# An antibody Fv against an HNH nuclease domain

The binder covers a surface of loops and short helical stretches, rich in arginine and aspartate, on an HNH nuclease domain-containing protein from Paracoccaceae. All structures and outcomes here are model predictions, not experimental results.

Target sequence: MAGHFFTTARGKAIRDSVLRRDDYTCQMCGADLRPGKRHKHSAVVDHTRPVSLRPDLQEDRDNMRAVCRTCHAVCDSIEKRANGDEARIAREKAAYRPVGRDGYPVNLK

Starting design: VH: EVQLVESGGVLVKPGGSLKLSCAASGFSLKSYRMSWVRQTPEKRLEWVATISRRGTEIYYTDDVKGRFTVSRDNARNNLFLQMSHLRSEDTGIYYCSRLLPQWIIDFWGRGTTLTVSS VL: DIQMTQSPTSLSVSVGETVTITCRISENSNNYLAWYQQKEGKSPQLLVYAASTLADGVPSRFSGSGSGTQYSLKINSLQSEDFGNYYCQHVRNETLTFGGGTKVEIK

Binder residues are marked HC (heavy chain) or LC (light chain), and unmarked residues are the target's. Numbering is sequential along each chain. Each mutant is built on and compared with the running best, initially the starting design.

## The first loops and CDR-H3

Is HC S31W/R33S/R98T beneficial, detrimental or neutral? HC Arg33 hydrogen-bonds to the Arg21 backbone and salt-bridges Asp22, while HC Ser31 and Arg98 make no steady contact.

It is predicted to be strongly detrimental. The mutant has no reliable pose, and the three changes cannot be judged separately.

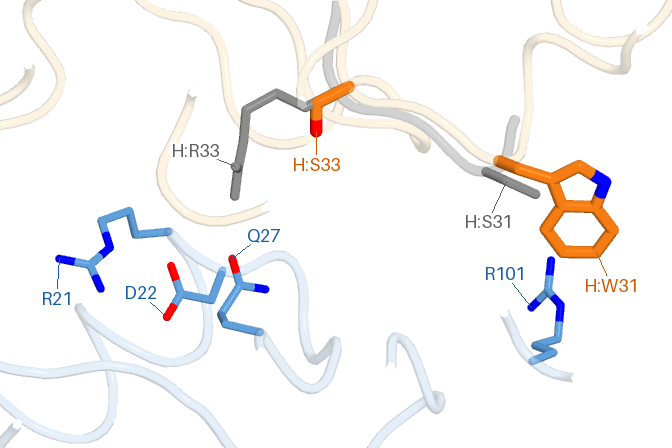
HC R33S and S31W overlaid on the starting pose near Arg21, Asp22 and Gln27, with old side chains gray, new ones orange and target residues blue. Dashes in these pictures mark polar contacts in a single prediction; only those that persist from model to model count as bonds in the text.

Does HC Y32F/R98L with LC N30R raise affinity, lower it or leave it alone? LC Asn30 hydrogen-bonds to Arg49, and neither HC residue holds a lasting contact.

Predicted affinity falls. In a shifted pose, LC Arg30 salt-bridges Asp60 and bonds to Arg49 through its own backbone, while HC Phe32 grazes Tyr104 and Pro105. These contacts do not explain the decline.

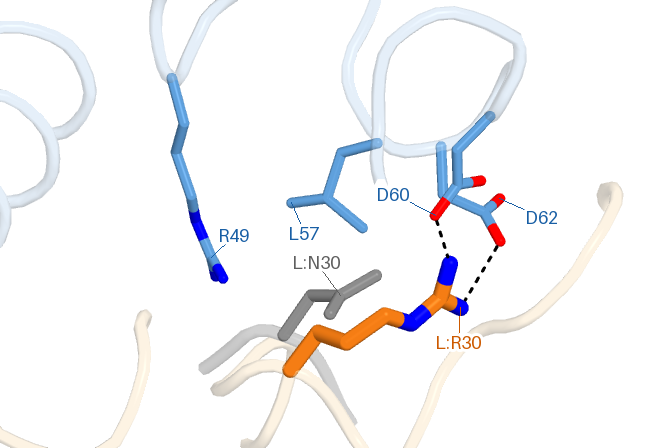
LC N30R near Arg49, Asp60 and Asp62, with the old binder overlaid on the new pose.

Would swapping the running best for HC Y32F/R33Y/R54N improve the design? HC Arg33 engages Arg21 and Asp22, HC Arg54 salt-bridges Asp23 and bonds to its backbone, and HC Tyr32 has no stable partner.

No, the model predicts a large setback and finds no convincing pose. Removing two positive charges beside two target aspartates may contribute.

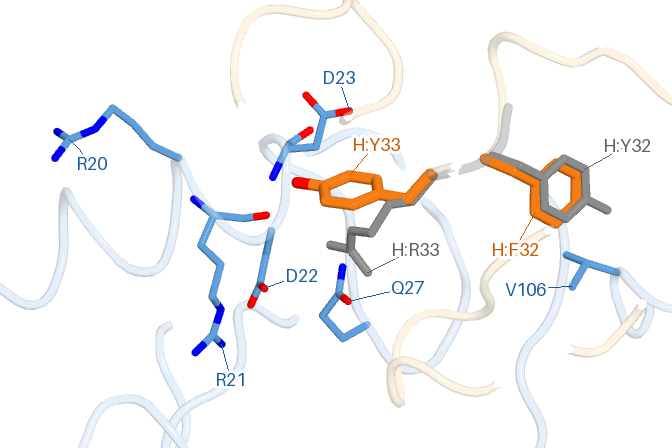
HC R33Y and Y32F overlaid on the starting pose near Arg21, Asp22 and Asp23.

Which label suits HC Q102K/D106Q with LC Y49K: beneficial, detrimental or neutral? HC Gln102 hydrogen-bonds to the Ala94 backbone, LC Tyr49 brushes Ala94, Ala95 and Arg97, and HC Asp106 has no steady contact.

The prediction is strongly detrimental, with the pose unresolved. Each change makes the binder more positive, which probably suits this arginine-bearing region poorly.

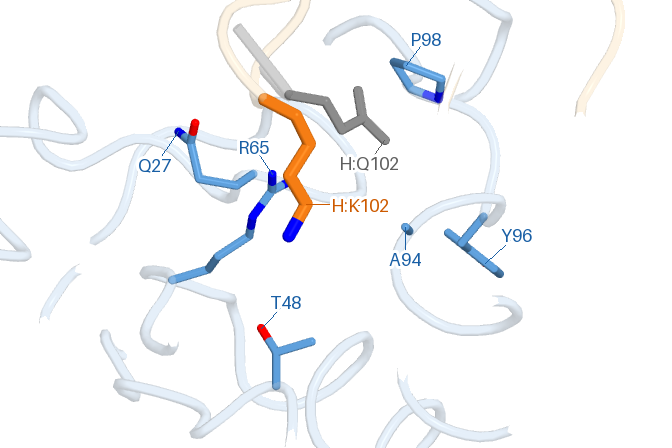
HC Q102K overlaid on the starting pose near Gln27, Arg65 and Ala94.

Is HC G26W with LC N30D/E94Q affinity-enhancing, affinity-reducing or neutral? HC Gly26 makes no regular contact and LC Asn30 bonds to Arg49. LC Glu94 salt-bridges Arg21 and Arg61 but sits close to the like-charged Asp62.

It is predicted to reduce affinity, and no pose is dependable. Losing the salt bridges may outweigh any relief from repulsion.

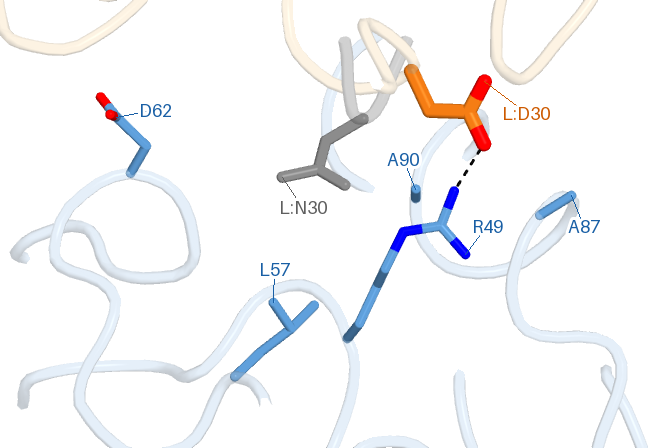
LC N30D near Arg49, Asp62 and Ala90.

## The Arg20 and Arg21 side, and the base of CDR-H3

Would HC E57K improve on the running best? HC Glu57 rests against Arg20.

No, it is a major predicted setback, and the binder cannot be placed with confidence. The likely cause is a positive lysine facing a positive arginine.

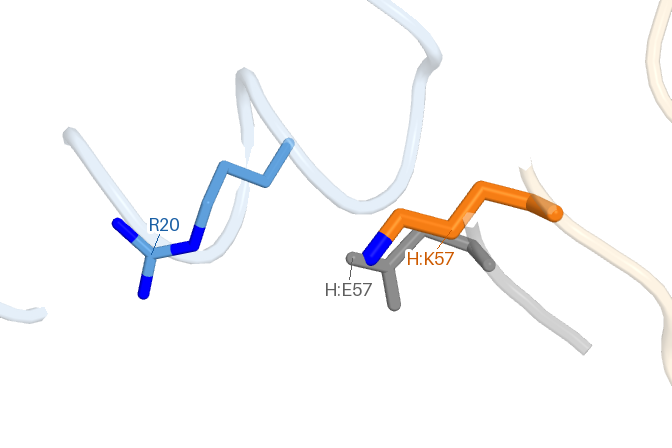
HC E57K beside Arg20.

Is HC E57W with LC T53F/E94W helpful, harmful or neutral? HC Glu57 lies on Arg20, LC Thr53 skims Ala95, and LC Glu94 pairs with Arg21 and Arg61.

It is predicted to be very harmful and yields no trustworthy pose. Two acids facing arginines give way to bulky rings, so lost charge pairing and crowding are both plausible causes.

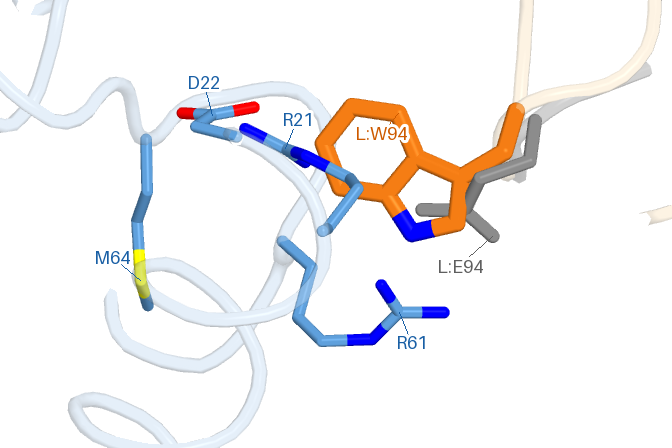
LC E94W overlaid on the starting pose near Arg21, Asp22 and Arg61.

What does HC R98F do to affinity? HC Arg98, at the base of CDR-H3, has no persistent target contact.

Modelled affinity drops. HC Phe98 packs against Pro105, but HC Gln102 loses its bond to the Ala94 backbone. An arginine here often braces CDR-H3, so it may matter through loop shape, which fits the poorer results of the mutants carrying threonine or leucine too.

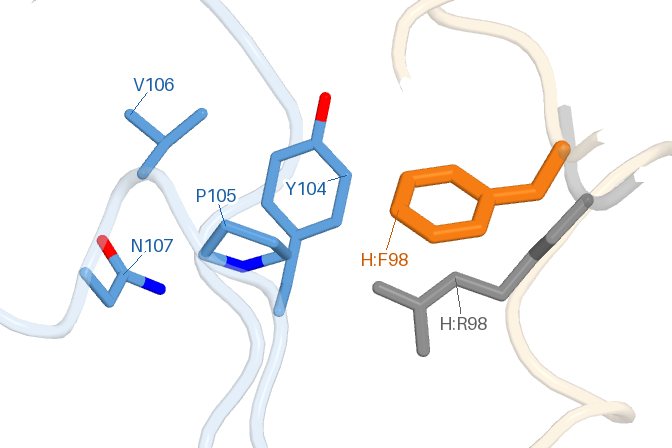
HC R98F near Tyr104, Pro105 and Val106.

Should HC S31K/R33M with LC N93G replace the running best? HC Ser31 has no steady partner, HC Arg33 engages Arg21 and Asp22, and the LC Asn93 backbone bonds to Asp62.

No, it is predicted to be far worse, with no credible pose to explain why. Glycine may loosen CDR-L3, but its effect is not isolated.

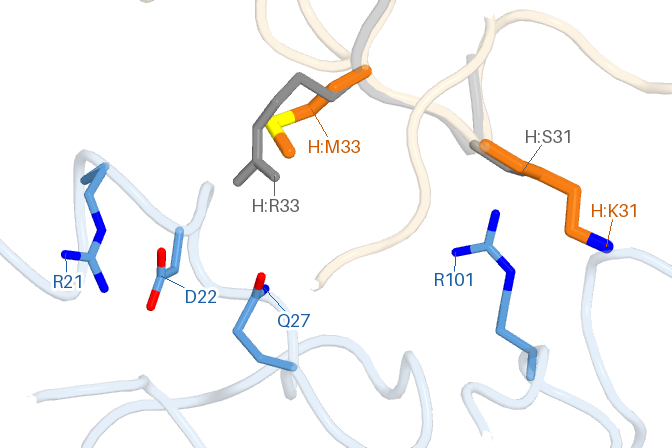
HC R33M and S31K overlaid on the starting pose near Arg21, Asp22 and Gln27.

Is HC E57D beneficial, detrimental or neutral? HC Glu57 touches Arg20 without forming a salt bridge.

It is predicted to be beneficial and becomes the running best. HC Asp57 keeps the packing and salt-bridges Arg20, probably because the shorter side chain places its charge better. The pose shifts: HC Arg33 trades its Asp22 bridge for packing on Asp23, and the HC Gln102 backbone bonds to Gln27.

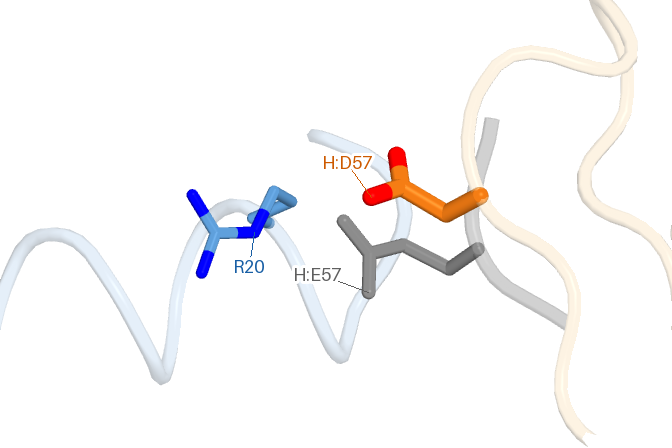
HC E57D beside Arg20.

Does HC Y59F enhance affinity, reduce it or do neither? HC Tyr59 only brushes Arg20 and Arg21.

It reduces predicted affinity. HC Phe59 has no steady contact, and HC Arg33 stops packing on Asp23. Only a hydroxyl is removed, so that group may help organize this polar edge.

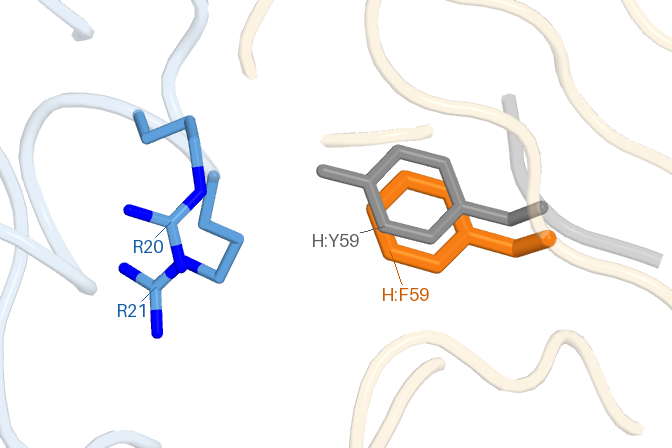
HC Y59F near Arg20 and Arg21.

## CDR-H3 and the LC face against Ala94

Would HC R33Q/L100Q with LC Y32I be a step up? HC Arg33 bonds to the Arg21 backbone and packs on Asp23, and HC Leu100 lies on Tyr104. LC Tyr32 bonds to Arg65 and packs against it and Ala94.

Yes, it is a predicted improvement, and all three changes carry forward. HC Gln33 still touches Asp23, HC Gln100 spreads over Tyr104, Pro105 and Leu108, and LC Ile32 keeps only Ala94. HC Gln102 gains a bond to the Gln27 backbone, while LC Asn30 loses bonds to Arg49 and Asn63. Better CDR-H3 seating may offset the losses, though no single change can be credited. Arginine is evidently not required at HC 33.

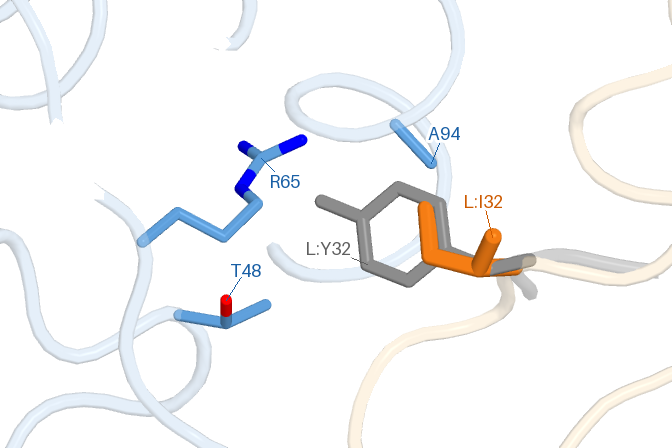
LC Y32I near Thr48, Arg65 and Ala94.

Is HC S31T/P101L with LC Y49W favorable, unfavorable or neutral? HC Ser31 has no lasting contact, HC Pro101 packs on Gln27, and LC Tyr49 now bonds to and rests on Arg97.

The prediction is favorable, making this the running best. HC Leu101 covers Gln27, Met28 and Gly30, LC Trp49 lies against Ala95 and Arg97, and HC Thr31 remains without a steady partner. LC Asn30 regains its bonds to Arg49 and Asn63, though two other CDR-L1 bonds go. Broader nonpolar packing may explain the combined gain.

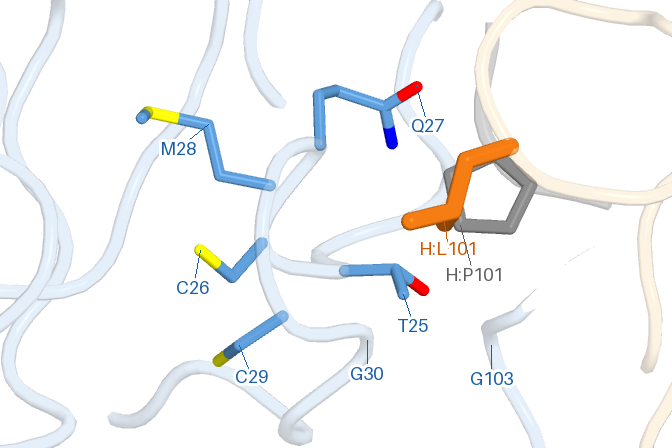
HC P101L near Gln27, Met28 and Gly30.

## CDR-H2 and the charged patches

Is HC D57N/Y59T/D106E affinity-enhancing, affinity-reducing or neutral? HC Asp57 salt-bridges Arg20, HC Tyr59 grazes Arg20 and Arg21, and HC Asp106 makes no steady contact.

Predicted affinity falls sharply, and the binder adopts a different pose. HC Asn57 bonds to the Arg21 backbone, HC Thr59 has no stable partner, and HC Glu106 touches Lys109. Losing the charge opposite Arg20 plausibly contributes.

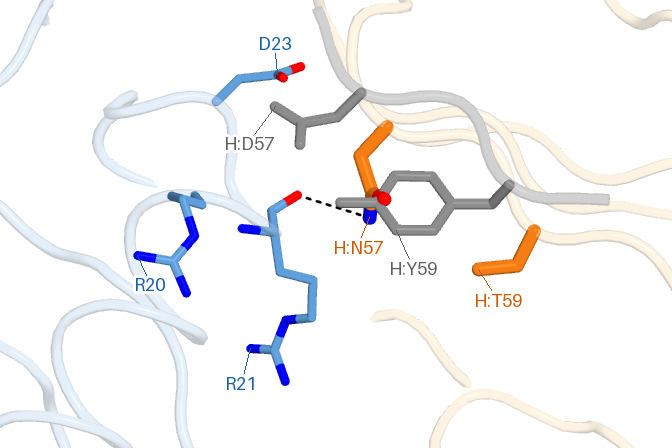
HC D57N and Y59T near Arg20, Arg21 and Asp23.

Would trading the running best for HC R53F with LC S29D/E94Y pay off? HC Arg53 salt-bridges Asp23 and Asp32 and hydrogen-bonds to Asp23 and Thr25. LC Glu94 packs on Arg21 and bridges Arg61, while LC Ser29 has no regular contact.

No, a severe setback is predicted, with no reliable pose. Aromatic rings cannot make those salt bridges, a likely cost on both chains.

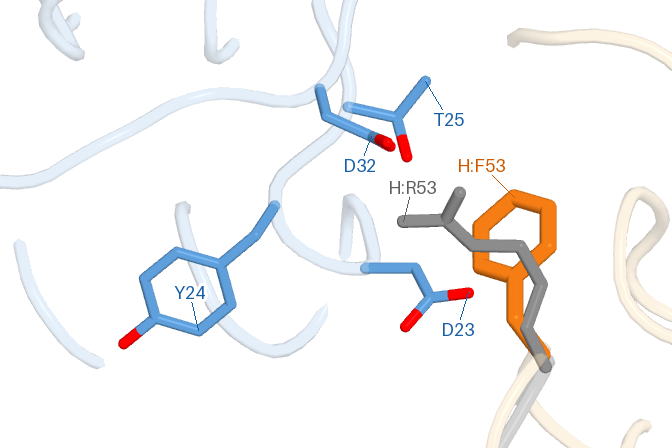
HC R53F overlaid on the earlier pose near Asp23, Thr25 and Asp32.

Is HC D57L/Y59T with LC S29R beneficial, detrimental or neutral? HC Asp57 pairs with Arg20, HC Tyr59 skims Arg20 and Arg21, and LC Ser29 has no steady partner.

It is predicted to be detrimental. LC Arg29 salt-bridges Asp60 and packs on Leu57, Asp62 and Asn63, but approaches the like-charged Arg54. HC Leu57 only grazes Arg20 and Arg21, and CDR-H3 loses contacts with Gln27 and Met28. The new bridge apparently cannot repay those losses.

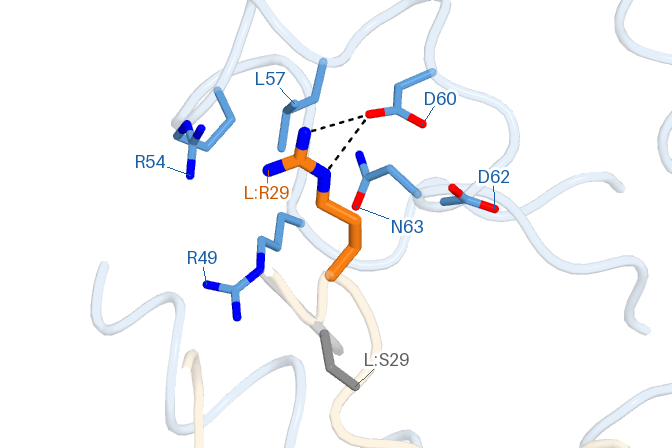
LC S29R near Arg49, Arg54, Asp60 and Asp62.

Does HC Q33H strengthen binding, weaken it or leave it unchanged? HC Gln33 packs against Asp23.

Predicted binding weakens. HC His33 still touches Asp23 and HC Arg54 gains a bridge to it, but HC Arg53 loses its backbone-mediated bonds to Asp23 and HC Asp57 loses its Arg20 bridge. The rigid ring may displace neighboring CDR-H2.

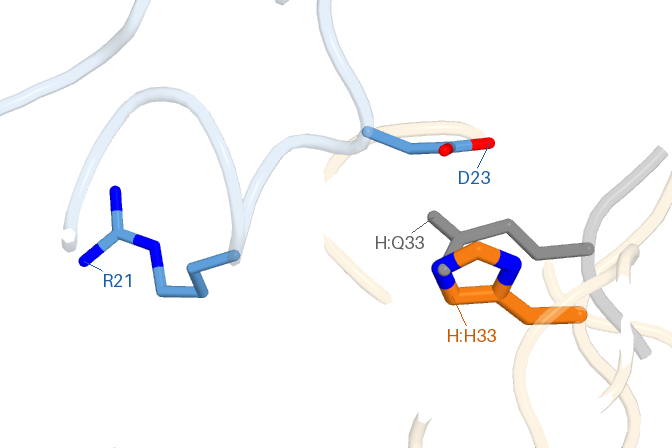
HC Q33H near Arg21 and Asp23.

## The interface as a whole

The overall best carries HC S31T/R33Q/E57D/L100Q/P101L and LC Y32I/Y49W. It is predicted to be far better than the start, with a confidently modelled interface.

Final design: VH: EVQLVESGGVLVKPGGSLKLSCAASGFSLKTYQMSWVRQTPEKRLEWVATISRRGTDIYYTDDVKGRFTVSRDNARNNLFLQMSHLRSEDTGIYYCSRLQLQWIIDFWGRGTTLTVSS VL: DIQMTQSPTSLSVSVGETVTITCRISENSNNILAWYQQKEGKSPQLLVWAASTLADGVPSRFSGSGSGTQYSLKINSLQSEDFGNYYCQHVRNETLTFGGGTKVEIK

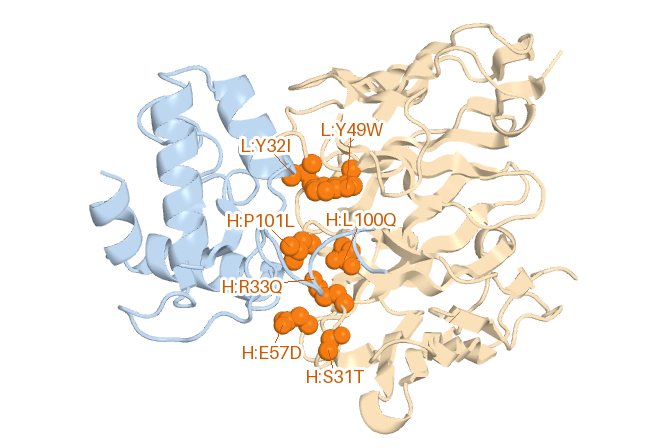
The final complex, with the target pale blue, the binder pale orange and side chains that differ from the start as orange spheres.

What does this target want from a binder? The predictions favor matched charges: aspartate at HC 57 for Arg20, arginine at HC 53 for Asp23 and Asp32, arginine at LC 92 for Asp60 and Asp62, and glutamate at LC 94 for Arg61. Of these positions, only HC 57 is tested alone.

They also favor uncharged packing, with HC Leu101 over Gln27 to Gly30, HC Gln100 on Tyr104 and Pro105, and LC Ile32 and Trp49 along Ala94 to Arg97, although these arrive in groups. Polar HC Gln102 and LC Asn30 supply hydrogen bonds, and glutamine suits HC 33 better than histidine.

The predictions argue against a positive charge facing Arg20, against replacing salt-bridging residues with aromatics, and against altering HC Arg98 or Tyr59, which appear to matter despite little direct contact. A new contact is not favored when it unsettles those around it.